The target is the phage terminase small subunit from Escherichia coli.

Target sequence: TAHEEVLYRLRLAQARLKGVQARSAKAAIKKELLPDFSGWIEGTLEADGGQQDEVIATLMVWAIDCGDLPLALRIGAYVVRHNLIMPDNFGRTAATVLTEEICNPVLTQAGTDADADLSAFIEPLDTLREIVTDQDMLDEV

Starting binder sequence: MTKKRFEIFKSVIELEAEYGKEGKEALKKFVKILEKDPKISDEELKKIVEEMRKKVEEEKRKNQ

Folding the sequences together gives this model.
């Protein structure tokens, strides 16, 4: 099926990423590979079918890792609306993963770079708030 | 992250964007508070951030 094919391609990409140590090098590879999945992304978002899909859930996280917040939020709106199961070792909900993965690097940047201009995150954070407003994001104790 | 904590965080980012130097100082304090006490309650954190916002607004009014 088309899903089996795109999942196979994802697995090949993940195997390539396992051989890479540096986080920045992983992010560069993810950025290089994301366009190869654009057909799956756009088709999935347009159909709005809501079936469980490890590929689209993984690609949300890749977009965040690459710093492409517009893409991450577009995918995130779908993933959160349908409450898809995340490829997450801690069992976090989609809303929690989206929120924490976007926000934690911003907090780190704020703490390590006094000159960082964080105003660029206002609009993305407004969009994120709208995406997660009706979701259960309770403290994931 | 809870929804309440997300809103508090977003409020501090807005403060940084809105109030320049004073907002950046507030953001730095916010981060230090979380580093020192990651388990701080949402209610206590909200109270601290509200006090920070009030002080930043007072500083802005005092300067112009």
């Amino acid at each position: 099926t088309a899903h089996e094919e795109v999942l196979y391609r994802l697995r090949l990409a993940q195997a390539r990423l396992k051989g890479v140590q540096a986080r920045s090098a992983k992010a560069a590879i993810k950025k290089e590979l994301l366009p190869d999945f654009s057909g799956w992304i756009e088709g999935t978002l347009e159909a709005d079918g809501g079936q469980q899909d490890e590929v689209i859930a993984t690609l949300m996280v890749w977009a965040i890792d690459c710093g492409d917040l517009p893409l991450a939020l577009r995918i995130g709106a779908y993933v959160v609306r349908h409450n898809l199961i995340m490829p997450d070792n801690f069992g976090r909900t989609a809303a929690t993963v989206l929120t924490e993965e976007i926000c934690n690097p911003v907090l780190t940047q704020a703490g390590t770079d006094a000159d960082a201009d964080l105003s660029a995150f206002i609009e993305p954070l407004d969009t994120l708030r709208e995406i997660v407003t009706d979701q259960d994001m309770l403290d994931e104790v | 992250m809870t929804k309440k904590r997300f809103e508090i965080f977003k409020s501090v980012i807005e403060l940084e964007a809105e109030y320049g130097k004073e907002g950046k100082e507030a953001l730095k304090k916010f981060v230090k508070i979380l580093e020192k006490d990651p388990k701080i309650s949402d209610e206590e954190l909200k109270k601290i951030v509200e006090e920070m916002r009030k002080k930043v607004e007072e500083e802005k009014r005092k300067n112009q």

All structures and changes in binding described here are predictions, and none has been measured.

## Step 1: E14R

Binder E14, on the first helix, sits near the like charge of target D126. Is E14R predicted to improve on the parent sequence, meaning the best design so far?

No, it is a large setback, and the variant cannot be placed reliably on the target. Arginine might seem to suit D126, but it may add too much positive charge beside binder K10 and target R129. The swap is dropped.

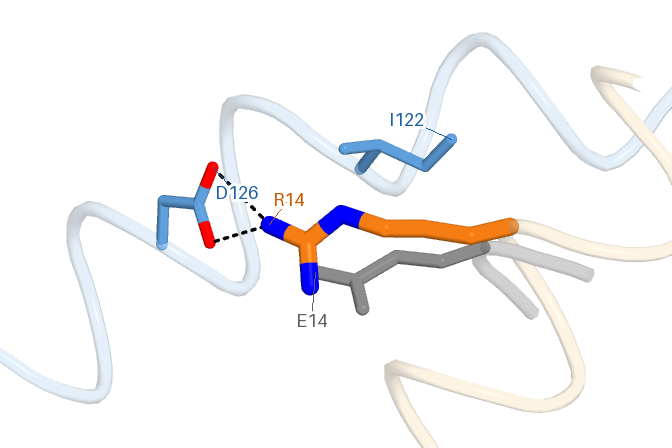
E14R near target I122 and D126, with the old side chain gray, the new one orange and target residues blue. Dashes in these pictures mark polar contacts in a single prediction; only those that persist from model to model count as bonds in the text.

## Step 2: K10Q and E16A

Binder K10 rests on target L125 and forms a salt bridge with D126, but lies near the positive R129. Binder E16 lies near the negative target D117. Where does K10Q with E16A land relative to the parent sequence?

Above it, by prediction. Q10 keeps the L125 contact and hydrogen bonds to D126, while A16 grazes target L118, which now meets binder K24 instead of I13. Relief of two like-charge pairings may explain the gain, though neither swap can be credited alone. Both are carried forward.

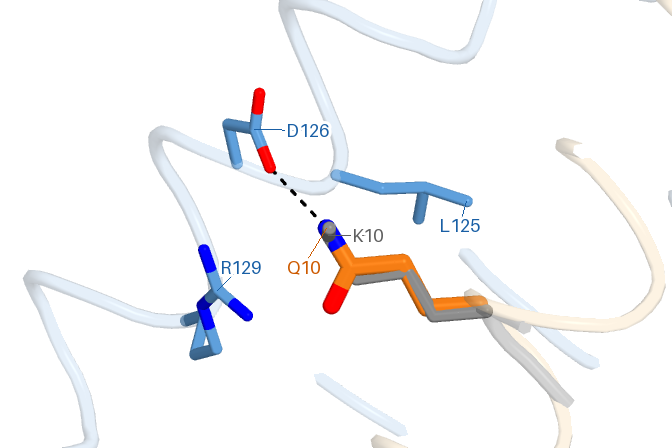
K10Q with target L125, D126 and R129.

## Step 3: A16D

Binder A16 only brushes target L118. Is the A16D variant predicted to be a weaker or stronger partner?

Weaker, it appears. D16 makes only light contact with target A116 and L118. Binder K24 and K28 find new contacts on that target loop, but K24 leaves L118 and binder K3 loses its hydrogen bond to target Q135. Restoring a negative charge near target D117 may carry a cost in this sequence, and A16 stays.

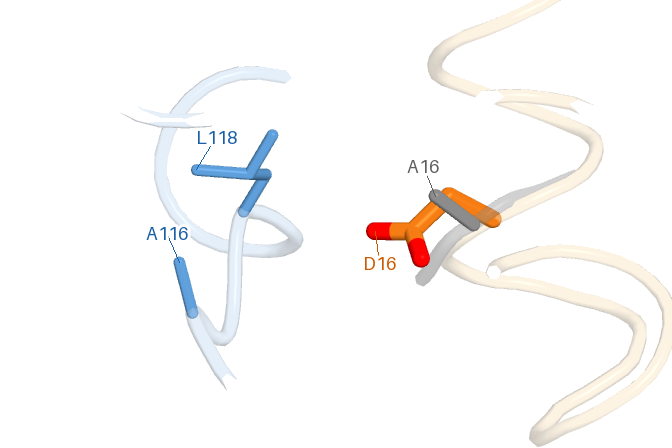
A16D beside target A116 and L118.

## Step 4: Q10M

Binder Q10 lies against target L125 and hydrogen bonds to D126. Does the prediction make Q10M an improvement on the parent sequence?

No, it falls back. Methionine touches target L125 and R129 but gives up the hydrogen bond, and binder F6 loses contact with L125. A new salt bridge from binder E14 to R129 does not make up the difference. A polar tip probably suits this spot between two target charges, and Q10 stays.

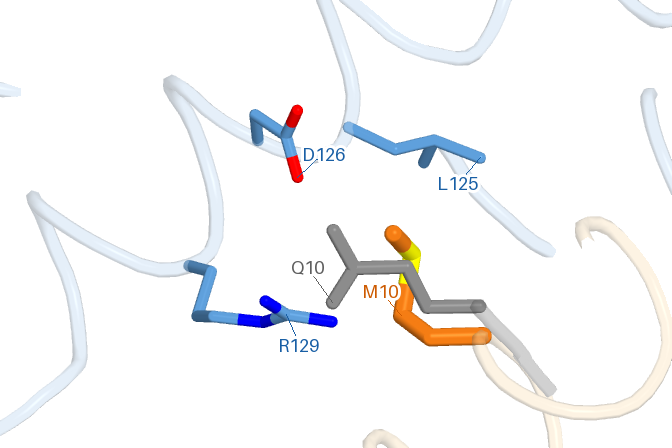
Q10M with target L125, D126 and R129.

## Step 5: E7K

Binder E7 rests against target R129, its salt-bridge partner in the starting design. Where is E7K predicted to land relative to the parent sequence?

Far below it, with no dependable binding arrangement. Lysine puts a positive charge where an acid faced the arginine, so repulsion is the likely cause. E7 is retained.

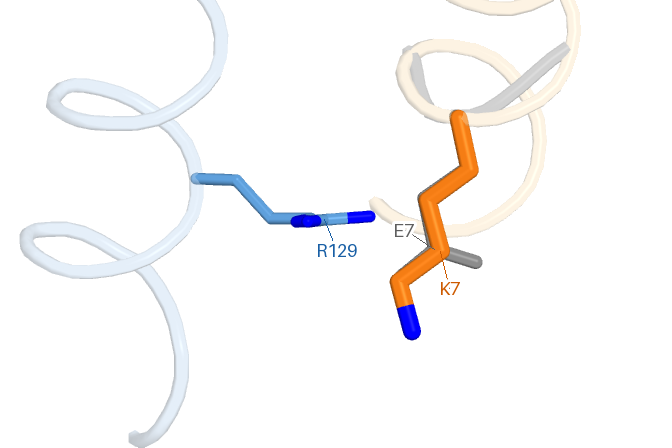
E7K near target R129, overlaid on the earlier design's pose.

## Step 6: Q10M and A17I

Binder Q10 contacts target L125 and D126, while binder A17 nestles against target L118, S119 and I122. Do Q10M and A17I make a weaker or stronger predicted partner?

Much weaker, it appears. M10 again loses the D126 hydrogen bond, and I17 touches the same three residues as alanine. The drop exceeds that of Q10M alone, suggesting that isoleucine is too bulky here, although the contacts do not show why. Neither swap is kept.

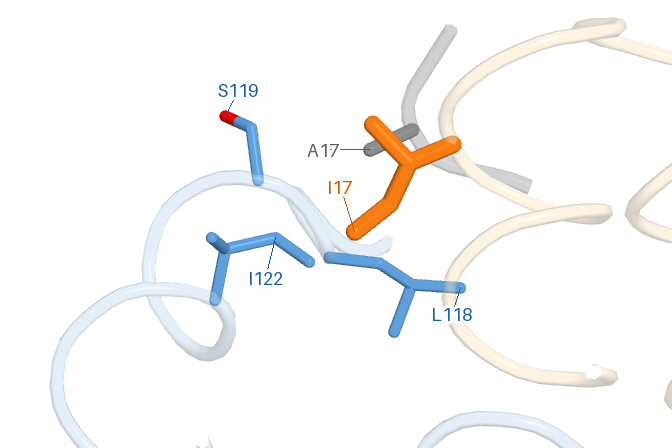
A17I against target L118, S119 and I122.

## Step 7: A16V and A17M

Binder A16 skims target L118, and binder A17 sits against L118, S119 and I122. Is A16V with A17M predicted to improve on the parent sequence?

No, it is far worse, and no convincing complex emerges. The long methionine may overfill the space at position 17, but the valine could also contribute. Both alanines remain.

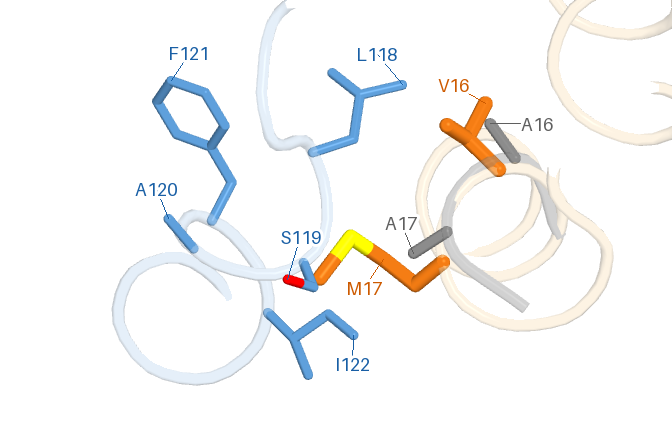
A17M and A16V near target L118 through I122, overlaid on the earlier design's pose.

## Step 8: R5E and F6L

Binder R5 has no consistent contact with the target, whereas binder F6 lies among target T99, C103, L125, L128 and R129. Where does R5E with F6L land relative to the parent sequence?

Far below it in the prediction, which leaves its placement uncertain. Leucine probably fills this largely nonpolar pocket less well than an aromatic ring, though the charge reversal at position 5 cannot be ruled out. Both swaps are discarded.

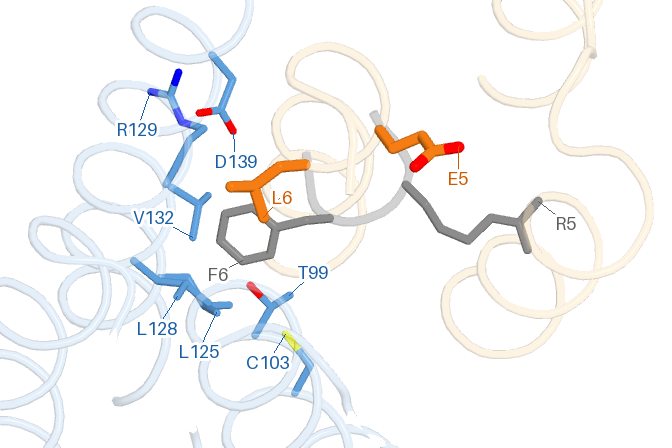
F6L and R5E, with target residues including T99, C103, L125, L128, R129 and D139.

## Step 9: K3N

Binder K3 hydrogen bonds to the backbone of target T133 and Q135 and leans on T133 and M137. Is K3N expected to be a weaker or stronger partner?

Much weaker, it appears, with no reliable position on the target. Lysine can reach the backbone carbonyls where the target helix ends, and the shorter, uncharged asparagine probably cannot replace it. K3 stays.

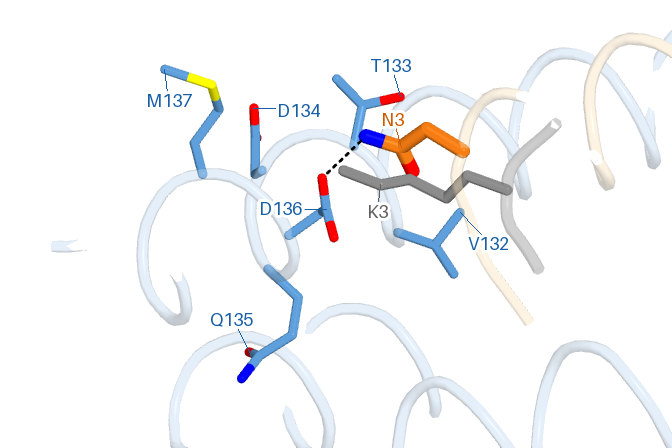
K3N beside target V132 through M137.

## Step 10: Q10L

Binder Q10 still touches target L125 and donates a hydrogen bond to D126. Is Q10L a predicted improvement on the parent sequence?

No, it loses ground. Like methionine, leucine contacts target L125 and R129, offers D126 no hydrogen bond, and leaves binder F6 without its L125 contact. The repeated pattern suggests that aliphatic packing is a poor trade for the amide, so Q10 remains.

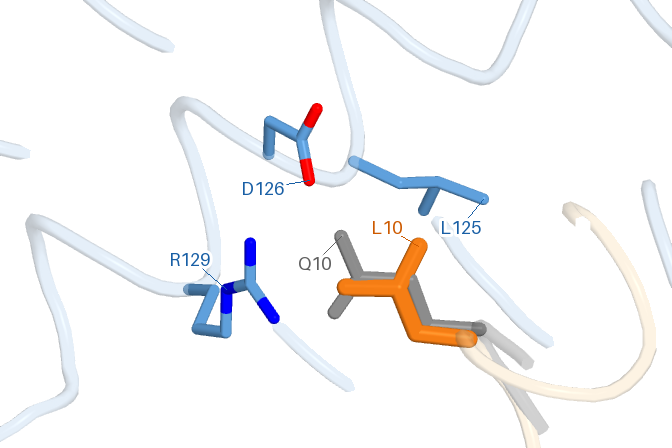
Q10L with target L125, D126 and R129.

## Step 11: A17V

Binder A17 presents a single methyl group to target L118, S119 and I122. Where does the prediction put A17V relative to the parent sequence?

Above it. Valine keeps all three contacts, and binder E14 now reaches target I122, although binder K24 leaves L118. Given the variants carrying isoleucine and methionine, this site seems to have room for only a little more bulk than alanine. V17 joins the parent sequence.

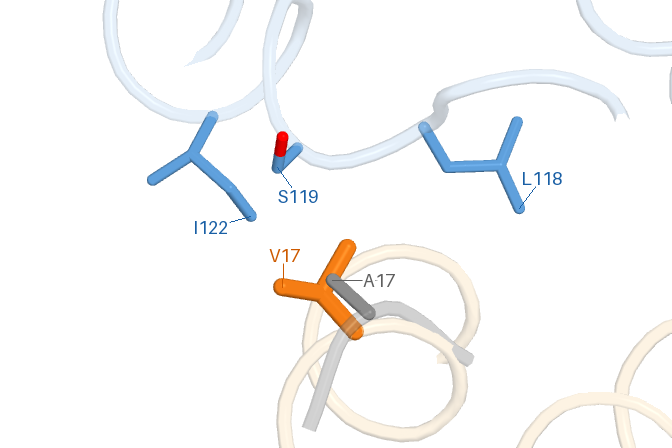
A17V against target L118, S119 and I122.

## Step 12: F9V

Binder F9 spreads across target C103, V106, L107 and L125. Is F9V a weaker or stronger predicted partner?

Stronger, it appears. V9 touches only L107, but other binder residues gain contacts: I13 with target V106, V31 with L107, and K24 with the backbone of A116. Removing the ring may let both binder helices settle more snugly, so a residue with many contacts need not be the best fit. V9 is carried forward.

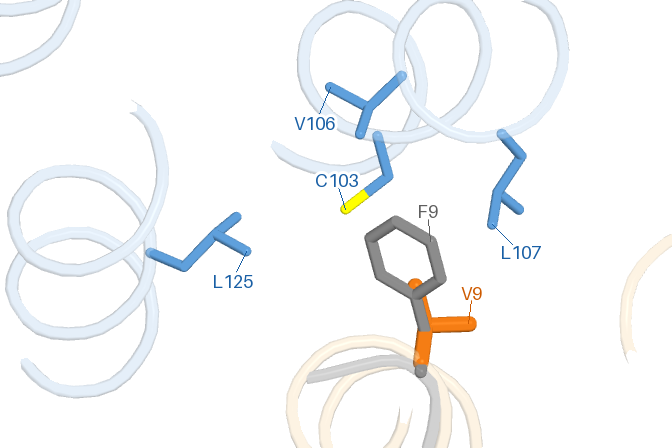
F9V with target C103, V106, L107 and L125.

## Step 13: T2R

Binder T2, just ahead of the first helix, makes only glancing contact with target E140. Is T2R predicted to improve on the parent sequence?

No, it is a setback. Arginine merely grazes target D139 and V141 and forms no salt bridge with the nearby acids. The contacts do not explain the loss, though threonine may be better at capping the start of the binder helix. T2 stays.

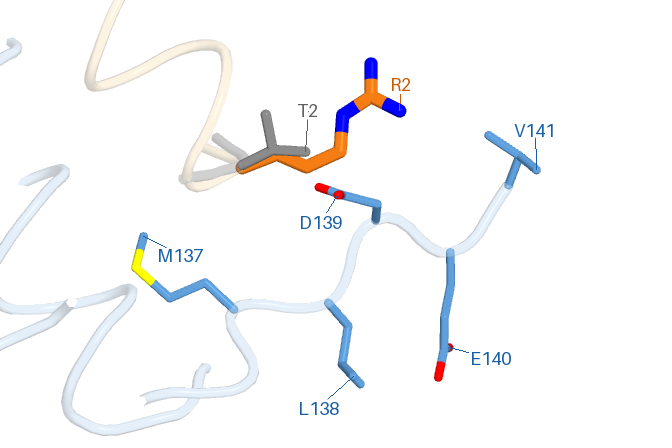
T2R near target M137 through V141.

## Step 14: E14D

Binder E14 now lies on target I122, still close to the like charge of D126. Where is E14D predicted to land relative to the parent sequence?

Below it. The shorter aspartate scarcely reaches I122, and binder I13 loses target V106, although binder T2 picks up D139. Position 14 probably needs length to cover I122, and aspartate is also less favorable in a helix. The swap is dropped.

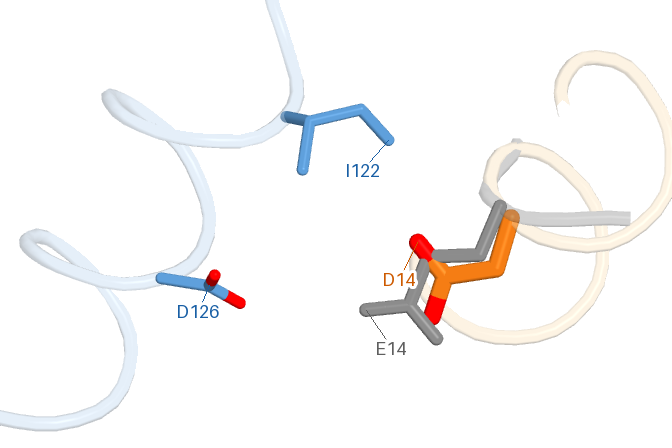
E14D near target I122 and D126.

## Step 15: Q10F and E14R

Binder Q10 touches target L125 and hydrogen bonds to D126, while binder E14 touches I122 and sits near D126. Do Q10F and E14R make a weaker or stronger predicted partner?

Apparently neither. F10 covers target I122, L125, D126 and R129 but cannot keep the hydrogen bond. R14 lies near the positive R129 and makes no salt bridge with D126. Broader packing may offset the poorer polar pairing, and the parent sequence stands.

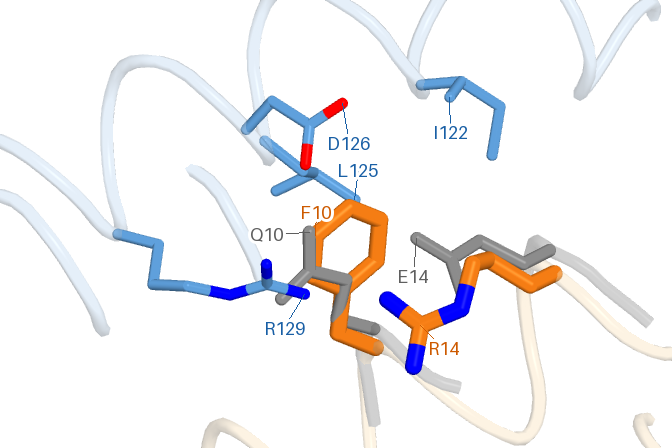
Q10F and E14R with target I122, L125, D126 and R129.

## Step 16: K24E and L27M

On the binder's second helix, K24 hydrogen bonds to the backbone of target A116, and L27 rests on target A110. Is K24E with L27M predicted to be an improvement on the parent sequence?

No, it is worse. M27 keeps the A110 contact, but E24 has no lasting partner, and binder V31 loses target L107. Glutamate cannot donate a hydrogen bond to a backbone carbonyl, which may explain the decline, although the two swaps are not separated. Neither is kept.

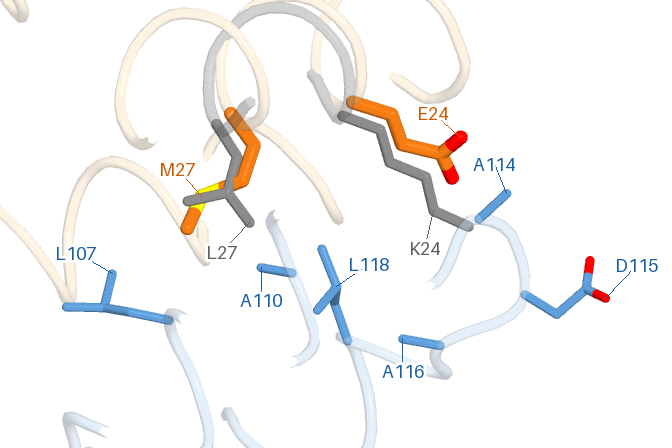
K24E and L27M near target L107, A110, A114, D115, A116 and L118.

## Step 17: I13E and E14A

Binder I13 sits against target V106 and L125, and binder E14 against I122, near D126. Where does I13E with E14A land relative to the parent sequence?

Far below it by prediction, with no trustworthy fit to the target. Burying an acid between nonpolar residues is probably costly, and alanine may also give up the I122 contact. Both swaps are discarded.

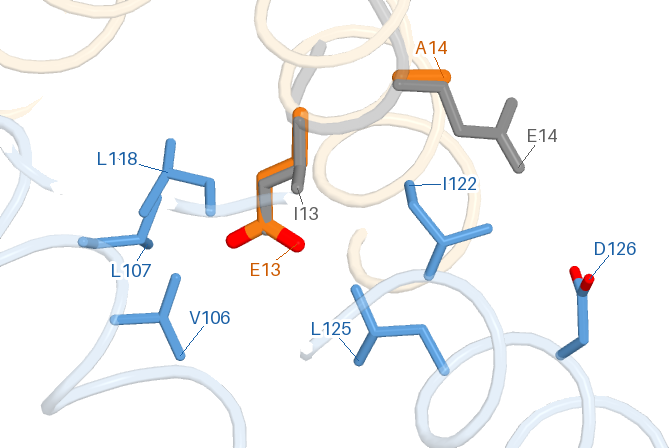
I13E and E14A near target V106, L107, L118, I122, L125 and D126, overlaid on the earlier design's pose.

## Step 18: E14R and A16D

Binder E14 contacts target I122 beside the negative D126, and binder A16 lightly touches target L118. Do E14R and A16D make a weaker or stronger predicted partner?

Stronger, it appears. R14 keeps I122 and forms a salt bridge with D126, while D16 settles against L118. Binder Q10 adds hydrogen bonds to target R129 and the backbone of L125.

Each swap fared badly alone in an earlier parent sequence, so context seems to matter. Arginine may pair well with D126 when position 10 holds glutamine rather than lysine or phenylalanine, but V9, V17 and D16 could all contribute. Both swaps are kept.

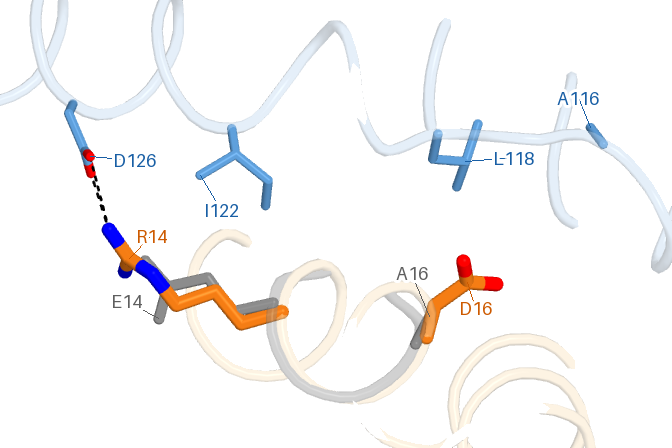
E14R and A16D with target A116, L118, I122 and D126.

## The resulting design

The best design overall carries F9V, K10Q, E14R, E16D and A17V. It is predicted to bind far better than the starting design, and its interface is modelled with confidence.

Final binder sequence: MTKKRFEIVQSVIRLDVEYGKEGKEALKKFVKILEKDPKISDEELKKIVEEMRKKVEEEKRKNQ

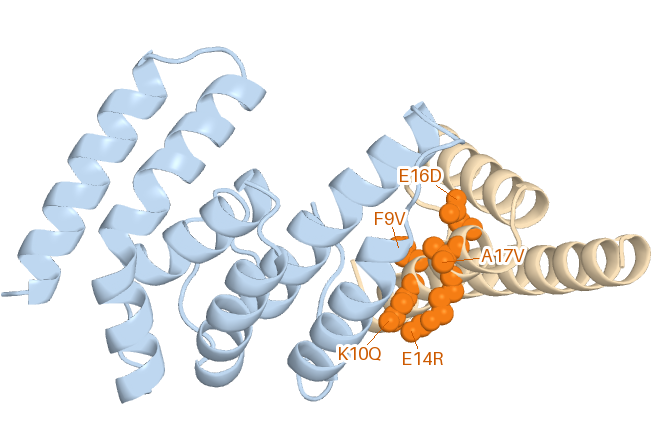
The final complex, with the target pale blue, the binder pale orange and side chains that differ from the start as orange spheres.

## What this target wants

The predictions favor a nonpolar core of well-matched size on the binder's first helix. F6 fills the pocket by target T99, C103 and L128, and I13 covers V106 and L125. Valine suits both position 9, against target L107, and position 17, against L118, S119 and I122. From the second helix, binder L27, F30 and V31 cover target L107, A110 and G111.

Around that core, the predictions favor specific polar partners. Binder K3 reaches the backbone of target T133 and Q135, and binder K24 that of A116. Binder E7 pairs with target R129, and binder Q10 links D126 and R129. Binder R14 pairs with D126, a choice favored only alongside Q10 and D16.

In the binder, the predictions argue against a positive charge at 7, a short side chain at 3, arginine at 2, methionine or leucine at 10, and aspartate at 14. On the weaker evidence of paired swaps, they also discourage a smaller residue at 6, an acid at 13 or 24, and anything larger than valine at 17.